The target is 4a-hydroxytetrahydrobiopterin dehydratase from Betaproteobacteria. Its site is made mostly of loops and is rich in acidic residues, and the binder is an antibody Fv. All structures and outcomes here are model predictions, not experimental findings.

Target sequence: MNKELMNKIKSDLNEWMIHNELLVKEFVFSTFQDAINFVNAVAKIADEADHHPDIFISYNKVKISLITHDLGEISEKDYSLAKEIESLEV

Starting antibody: VH: QVQLVESGPGRVKPSQTLSLTCTVSGDSISNSEYAWNWIRQPAGKELEWIGRITSSENTKYNPSLKSRVTISVDRSKNEFSLTLNSVTAADTAVYFCGRFGADGKDDYWGQGTLVTVSS VL: AIQMTQSPSTLSASVGDRVTITCRASQDVRRELAWYQQKPGKAPKLLIYDASKLASGVPTRFSGSGSGTEFTLTISSLQPDDFASYYCQQRYELITFGRGTKVEIK

Predicted complex (target, then binder):
């Protein structure tokens, strides 16, 4: 991942982590249904972007993990999708 | 028009180092949409991926070759290179360089260059 | 590492035949699967990417399907230009090729 993209992530996605070459954030909700509604909203924008995160759901917690597999690293596609996820009304 | 051209010696002695360079034209080695790959194919055998490097100089290698392989870039020459240490006859193959895209399309391959490992 | 099992290794067919080649991944690779055509002495040529998307300039008689661990390449009506070797390739975790399928004239 280049310095420009790293700086954008640190600036715009400061609650996300870079761990093992993944762009990761855990979202926590008041209820299980709120978590599921969020996952459905993420799925819609992922399909529209033709770029899909790994999504792990544990009751009221949702962990989103992003990488571009064809490159084996975080790319602009991951950054853009993470920004869209942050823009979701939850 | 994107073109990739492999260059280097056609023959390397056993136990020595194989060094190849891929010269890229029609695109920049710094293009973050692509990964820059080395692949080989022994005569009459399967394609074997060697490794790749991205514009951020992130490298990934085939685990079976990882201890002997280095891939690097030279941005000033718009080239990327393969170094394979301690070669044996089993390393005789046609070597290809390749540009593979982040979205999986528009792959480009060089013509390939034969490297023979012999005394 | 992800192993790709490709079958058959050799296939004899006639012009006009429908040809199907299969590829199985040892673990889930999503849709990160490509198909290549290779003729002797040439570099491989991309036919299909993302399991089912046709690469630019590739005839529509080529199609791909599958996801996860099971994938197929189909040639709907074999042409003389299609006698070649075919390889699947996964890009989900590192890169692994299948061993190839040689399509020969019957």
């Amino acid at each position: 991942m280049n310095k420009e993209l790293m700086n954008k992530i640190k600036s715009d996605l400061n609650e996300w982590m870079i761990h093992n070459e993944l762009l990761v954030k855990e979202f926590v909700f008041s209820t299980f249904q709120d978590a599921i509604n969020f996952v459905n909203a993420v799925a819609k924008i992922a399909d529209e972007a033709d770029h899909h995160p790994d999504i792990f759901i544990s009751y009221n917690k949702v962990k989103i993990s992003l990488i571009t597999h064809d490159l084996g690293e975080i790319s602009e596609k991951d950054y853009s999708l993470a920004k869209e996820i942050e823009s979701l009304e939850v | 028009q994107v073109q990739l051209v492999e260059s280097g010696p056609g023959r390397v002695k056993p136990s020595q180092t194989l060094s190849l360079t891929c010269t890229v034209s029609g695109d920049s080695i710094s293009n973050s949409e692509y990964a820059w790959n080395w692949i080989r194919q022994p005569a009459g055998k399967e394609l074997e991926w060697i490794g790749r490097i991205t514009s951020s100089e992130n490298t990934k290698y085939n685990p079976s070759l990882k201890s002997r392989v280095t891939i690097s870039v030279d941005r000033s020459k718009n080239e990327f290179s393969l170094t394979l240490n301690s070669v044996t006859a089993a390393d005789t193959a046609v070597y290809f360089c390749g540009r593979f895209g982040a979205d999986g399309k528009d792959d480009y391959w060089g013509q390939g260059t034969l490297v023979t490992v012999s005394s | 590492a992800i192993q790709m099992t490709q079958s058959p290794s050799t296939l004899s067919a006639s012009v006009g035949d429908r040809v199907t080649i299969t590829c199985r991944a040892s673990q889930d690779v999503r849709r990160e699967l490509a198909w290549y055509q290779q003729k002797p002495g040439k570099a491989p040529k991309l036919l299909i990417y993302d399991a089912s998307k046709l690469a630019s300039g590739v005839p529509t008689r080529f199609s791909g399907s599958g996801s996860g661990t099971e994938f197929t390449l189909t040639i709907s009506s074999l042409q003389p230009d299609d006698f070649a070797s075919y390889y699947c390739q996964q890009r989900y975790e590192l890169i692994t090729f299948g061993r190839g399928t040689k399509v020969e004239i019957k």

Numbering runs sequentially along each chain rather than by an antibody scheme. At the start, the heavy chain meets target Leu71 and Glu73, while the light chain rests on target His69 and forms salt bridges with target Asp50 and Asp54. Each trial is compared with the baseline, the best design so far.

What happens on changing heavy glutamate 33 to tyrosine and light glutamate 32 to tyrosine?

The calculation strongly favors the pair, which becomes the baseline. Light Glu32 packs against target His69 but lies near the like-charged Asp70, whereas the tyrosine packs against both. Heavy position 33 only grazes target Leu71 either way. Relief of repulsion is a plausible cause, though neither substitution is tested alone.

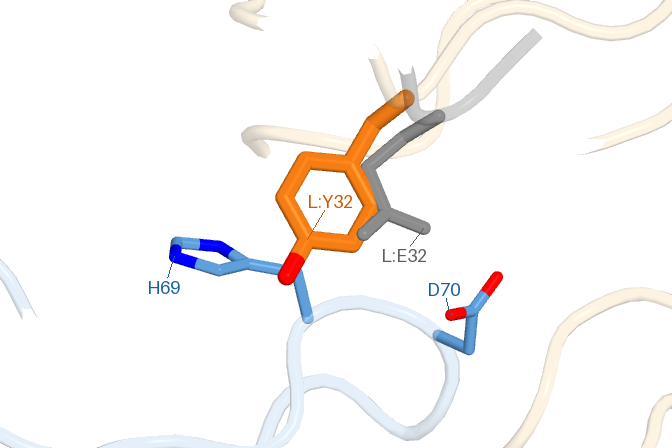
Light glutamate 32 to tyrosine beside target His69 and Asp70, with the old side chain gray, the new orange and the target blue. Here and below, any dashes link polar atoms that lie close in one sampled model; the text counts only contacts that most of the models share.

How does heavy threonine 54 to valine fare with light tyrosine 32 to arginine?

It is strongly disfavored. No reliable pose emerges, so the new contacts are unknown. Valine lacks the hydroxyl that bonds to target Glu73, and arginine replaces the ring lying against target His69 and Asp70; either loss could matter.

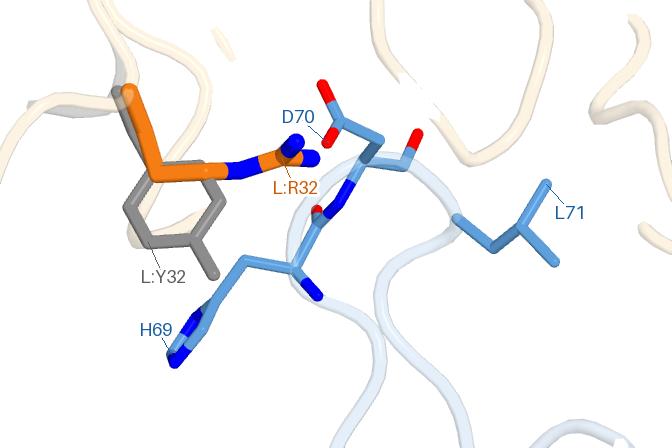
Light tyrosine 32 to arginine, laid onto the earlier pose near target His69, Asp70 and Leu71.

What about heavy serine 32 to tyrosine with light tyrosine 32 to asparagine?

The calculation disfavors this by a wide margin. The new heavy tyrosine reaches target Glu76, but the short light asparagine scarcely meets target His69 and Asp70. The lost aromatic packing may outweigh the gain.

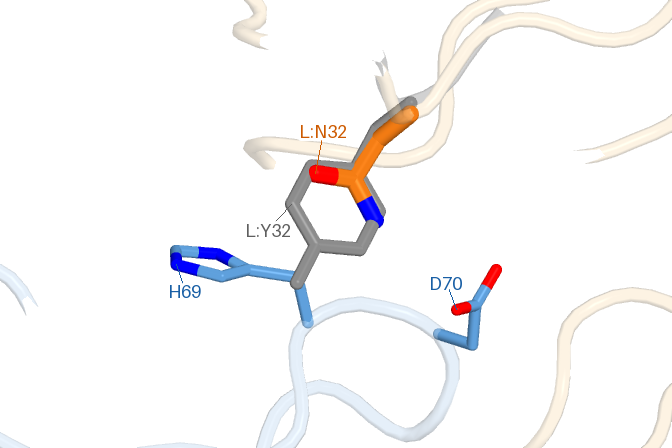
Light tyrosine 32 to asparagine beside target His69 and Asp70.

What follows from heavy glycine 104 to proline and light tyrosine 32 to phenylalanine?

These are heavily disfavored, and the model cannot place the antibody confidently. Proline restricts a backbone that skirts target Asp70, while phenylalanine keeps the ring and drops only its hydroxyl. Loop distortion is one possible cause, so the result does not show that the hydroxyl is needed.

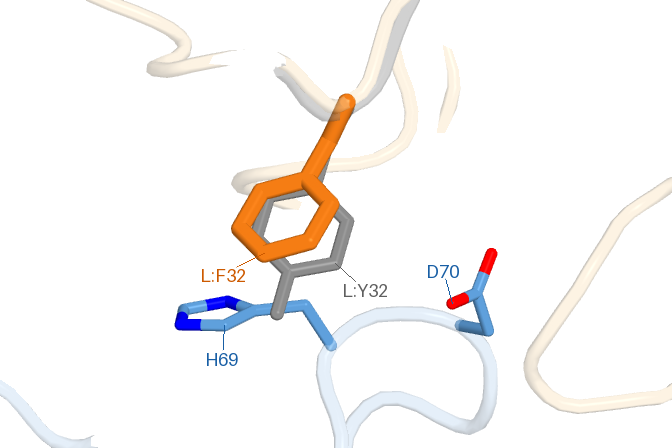
Light tyrosine 32 to phenylalanine, laid onto the earlier pose near target His69 and Asp70.

How do heavy glycine 101 to glutamine and light arginine 91 to tyrosine compare with the baseline?

They are strongly disfavored. In the baseline, light Arg91 forms a salt bridge with target Asp70, which neutral tyrosine cannot reproduce. Glutamine also adds bulk near target Asp70 and Leu71. Without a dependable pose, both explanations remain tentative.

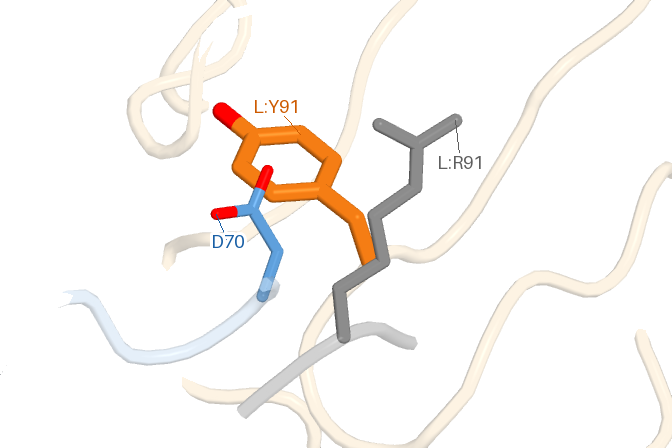
Light arginine 91 to tyrosine beside target Asp70.

What comes of heavy arginine 52 to histidine with heavy phenylalanine 100 to isoleucine?

This trial is favored by the calculation, and both substitutions carry forward. Histidine keeps the hydrogen bond to the backbone of target Leu71 but loses the one to Gly72. Isoleucine, like phenylalanine, only brushes the target, and light Tyr32 stops packing against target Asp70. The contacts do not explain the gain.

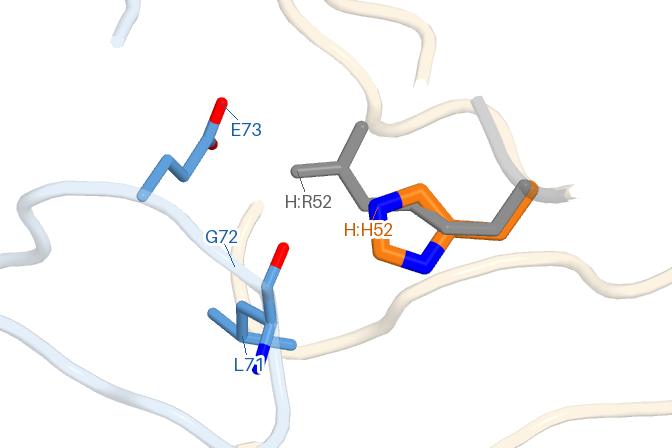
Heavy arginine 52 to histidine beside target Leu71, Gly72 and Glu73.

What is the effect of heavy tyrosine 33 to glutamate with heavy histidine 52 to arginine?

The calculation is about neutral, so the baseline stays. Heavy position 33 still just grazes target Leu71. Arginine packs against that leucine and bonds to its backbone and that of target Asp70, yet the added contacts bring no net advantage.

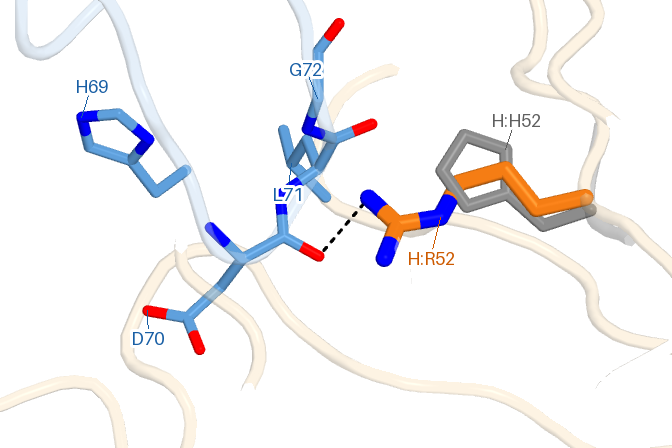
Heavy histidine 52 to arginine beside target His69, Asp70, Leu71 and Gly72.

And heavy serine 56 to valine with light lysine 53 to aspartate?

The pair is sharply disfavored and yields no trustworthy pose. The serine hydrogen-bonds to target Glu73 and the backbone of Met1, and valine has no polar side chain to offer them. Aspartate puts a negative charge where lysine pairs with target Asp50. Both changes plausibly hurt.

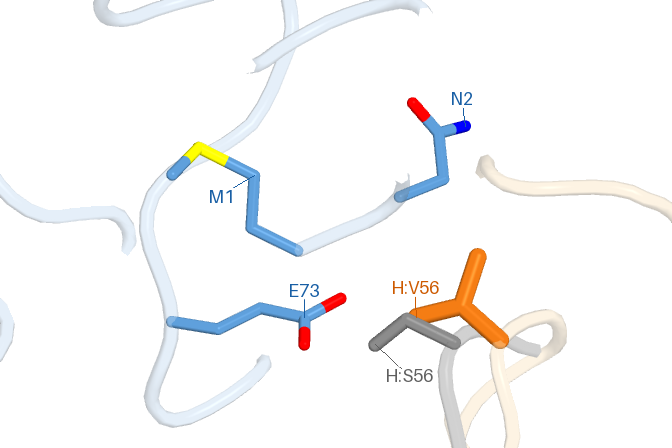
Heavy serine 56 to valine beside target Met1, Asn2 and Glu73.

Where do heavy tyrosine 33 to asparagine and heavy alanine 35 to leucine lead?

They give a strongly disfavored design whose placement is uncertain. Heavy Ala35 already packs against target Leu71, which heavy Tyr33 hardly reaches, so crowding by the larger leucine is a reasonable guess.

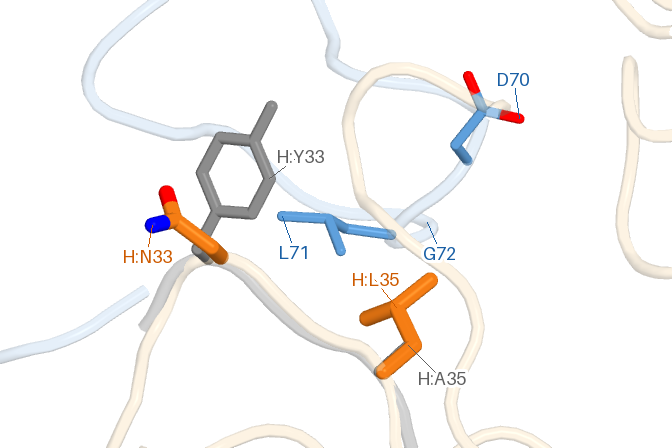
Heavy alanine 35 to leucine and tyrosine 33 to asparagine, laid onto the earlier pose near target Asp70, Leu71 and Gly72.

What does the calculation make of light arginine 30 to glutamate with light tyrosine 32 to glutamine?

It strongly disfavors them. Glutamine still packs against target His69, but the arginine's salt bridge to target Asp54 gives way to two neighboring negative charges. Light Arg31 also loses its bridge to target Asp50. Poorer charge matching is the likely problem.

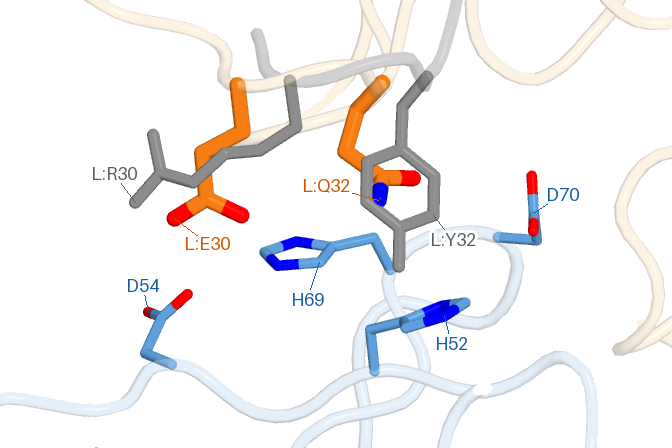
Light tyrosine 32 to glutamine and arginine 30 to glutamate near target His52, Asp54, His69 and Asp70.

How does heavy alanine 35 to leucine fare alongside heavy isoleucine 100 to tyrosine?

The combination is heavily disfavored, with no reliable pose. Both substitutions add bulk near target Leu71. Leucine at heavy 35 has now fared badly with two different partners, which suggests limited room without proving it.

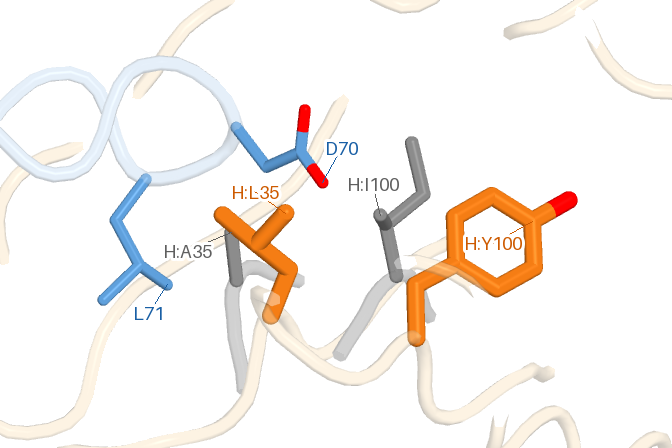
Heavy alanine 35 to leucine and isoleucine 100 to tyrosine near target Asp70 and Leu71.

What happens with heavy tyrosine 33 to glutamate and heavy lysine 105 to glutamate?

The calculation favors this pair, making it the baseline. Where tyrosine only grazes the target, heavy Glu33 packs against target Ser75 and Glu76 and bonds to the latter's backbone. Heavy position 105 makes no steady contact before or after. Since Glu33 lacks these contacts in earlier designs, its fit probably depends on its surroundings, and neither substitution earns sole credit.

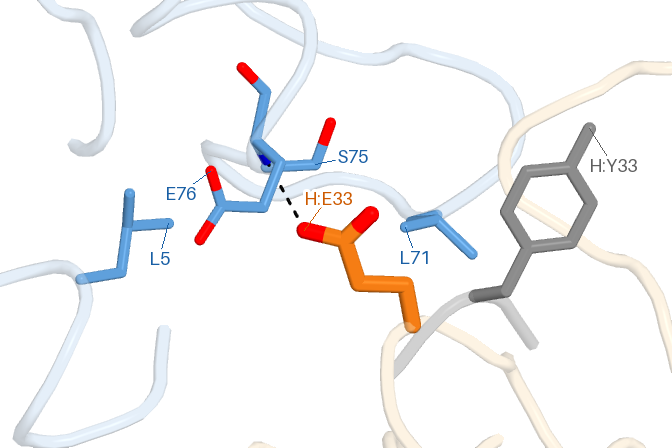
Heavy tyrosine 33 to glutamate near target Leu5, Leu71, Ser75 and Glu76.

What about heavy glutamate 33 to tyrosine with heavy tyrosine 34 to glycine?

This is strongly disfavored. The new tyrosine gives up the hold on target Ser75 and Glu76, and heavy Ala35, Ile100 and Ala102 each lose a contact. Heavy position 34 hardly meets the target either way, but glycine may loosen its loop.

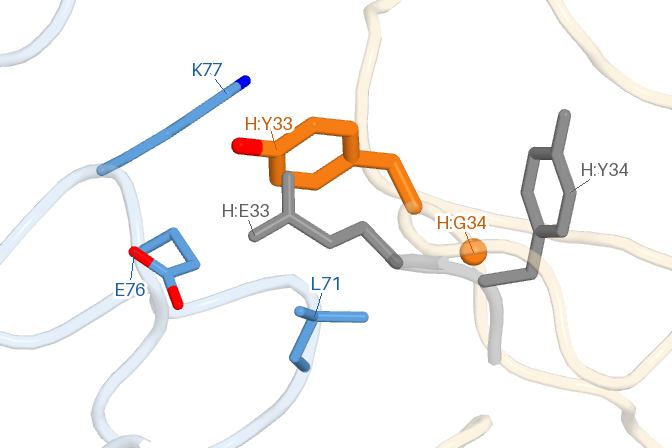
Heavy glutamate 33 to tyrosine and tyrosine 34 to glycine near target Leu71, Glu76 and Lys77, with the old binder laid onto the new pose.

What results from heavy asparagine 58 to serine and heavy isoleucine 100 to phenylalanine?

The calculation sharply disfavors them. Serine loses the hydrogen bond to target Glu73, perhaps for lack of reach, and phenylalanine lacks isoleucine's packing against target Asp70. The pose shifts, and heavy Glu33 lets go of target Ser75 and Glu76.

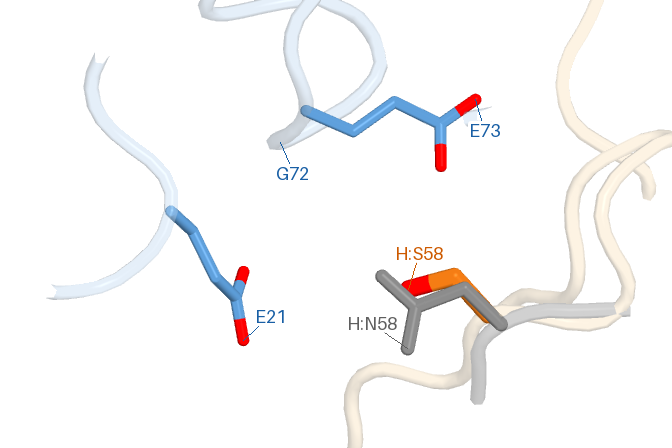
Heavy asparagine 58 to serine near target Glu21, Gly72 and Glu73.

How do heavy histidine 52 to tyrosine and light tyrosine 92 to serine turn out?

They are disfavored by a large margin. Both positions keep their hydrogen bonds, and the heavy tyrosine adds packing against target Leu71. However, serine gives up the packing against target His69, and heavy Glu33 loses its contacts. Those losses may account for the decline.

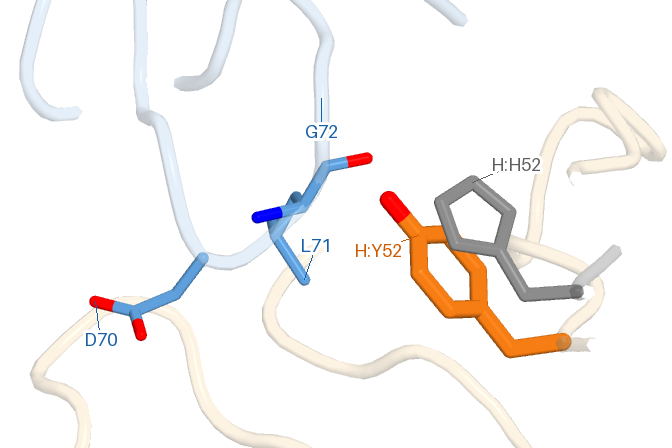
Heavy histidine 52 to tyrosine beside target Asp70, Leu71 and Gly72.

What follows from heavy threonine 54 to arginine with light arginine 91 to tyrosine?

The trial is strongly disfavored, and the antibody adopts a different pose. The heavy arginine meets target Asn20 and Glu21, while the light tyrosine lies against target His19. Losing the bonds to target Glu73 and Asp70 may remove two anchors at once.

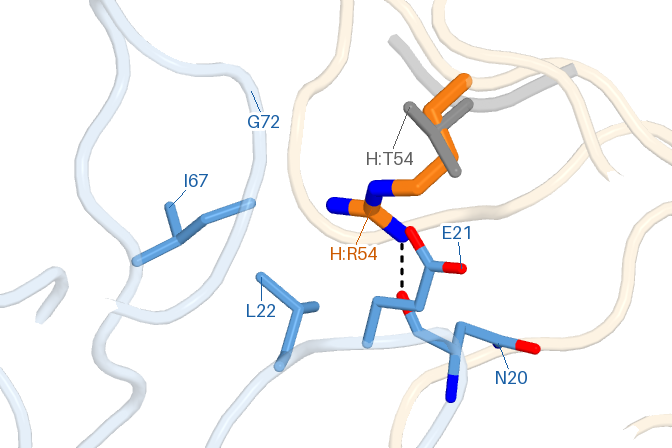
Heavy threonine 54 to arginine near target Asn20, Glu21 and Leu22, with the old binder laid onto the new pose.

What comes of heavy histidine 52 to arginine with light isoleucine 95 to serine?

The calculation shows no clear preference, and the baseline stands. Arginine adds a bond to the backbone of target Gly72 while heavy Lys60 stops packing there, possibly an even trade. Light position 95 has no lasting target contact in either form.

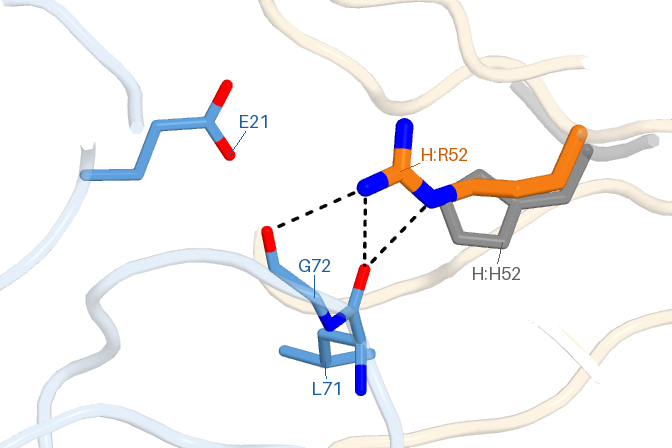
Heavy histidine 52 to arginine near target Glu21, Leu71 and Gly72.

Which design does the calculation favor overall?

It carries light glutamate 32 to tyrosine, heavy arginine 52 to histidine, heavy phenylalanine 100 to isoleucine and heavy lysine 105 to glutamate, with heavy position 33 back at its original glutamate. It is strongly favored over the start, and its interface is confidently predicted.

Final antibody: VH: QVQLVESGPGRVKPSQTLSLTCTVSGDSISNSEYAWNWIRQPAGKELEWIGHITSSENTKYNPSLKSRVTISVDRSKNEFSLTLNSVTAADTAVYFCGRIGADGEDDYWGQGTLVTVSS VL: AIQMTQSPSTLSASVGDRVTITCRASQDVRRYLAWYQQKPGKAPKLLIYDASKLASGVPTRFSGSGSGTEFTLTISSLQPDDFASYYCQQRYELITFGRGTKVEIK

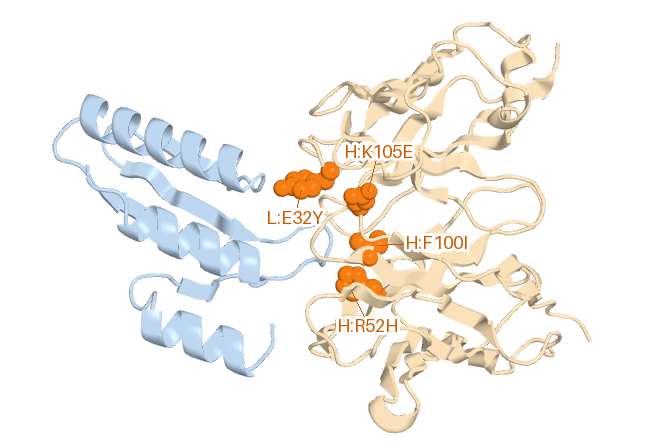
The whole final complex, with the target pale blue, the antibody pale orange and side chains that differ from the start as orange spheres.

What does this target want from a binder?

The predictions favor a close fit around the target loop from His69 to Glu73, although paired substitutions make each position's role an inference. Aromatic rings at light 32 and 92 cover target His69, and a small side chain at heavy 35 accommodates target Leu71. Histidine or arginine at heavy 52 bonds to that leucine's backbone. The polar side chains of heavy Thr54, Ser56 and Asn58 hold target Glu73, and heavy Glu33 can extend the interface to target Ser75 and Glu76.

They also favor positive charges at light 30, 31, 53 and 91, facing target Asp50, Asp54 and Asp70. They argue against adding acids opposite that patch, removing the hydrogen-bond donors around target Glu73, or crowding heavy 35 and the glycines at heavy 101 and 104.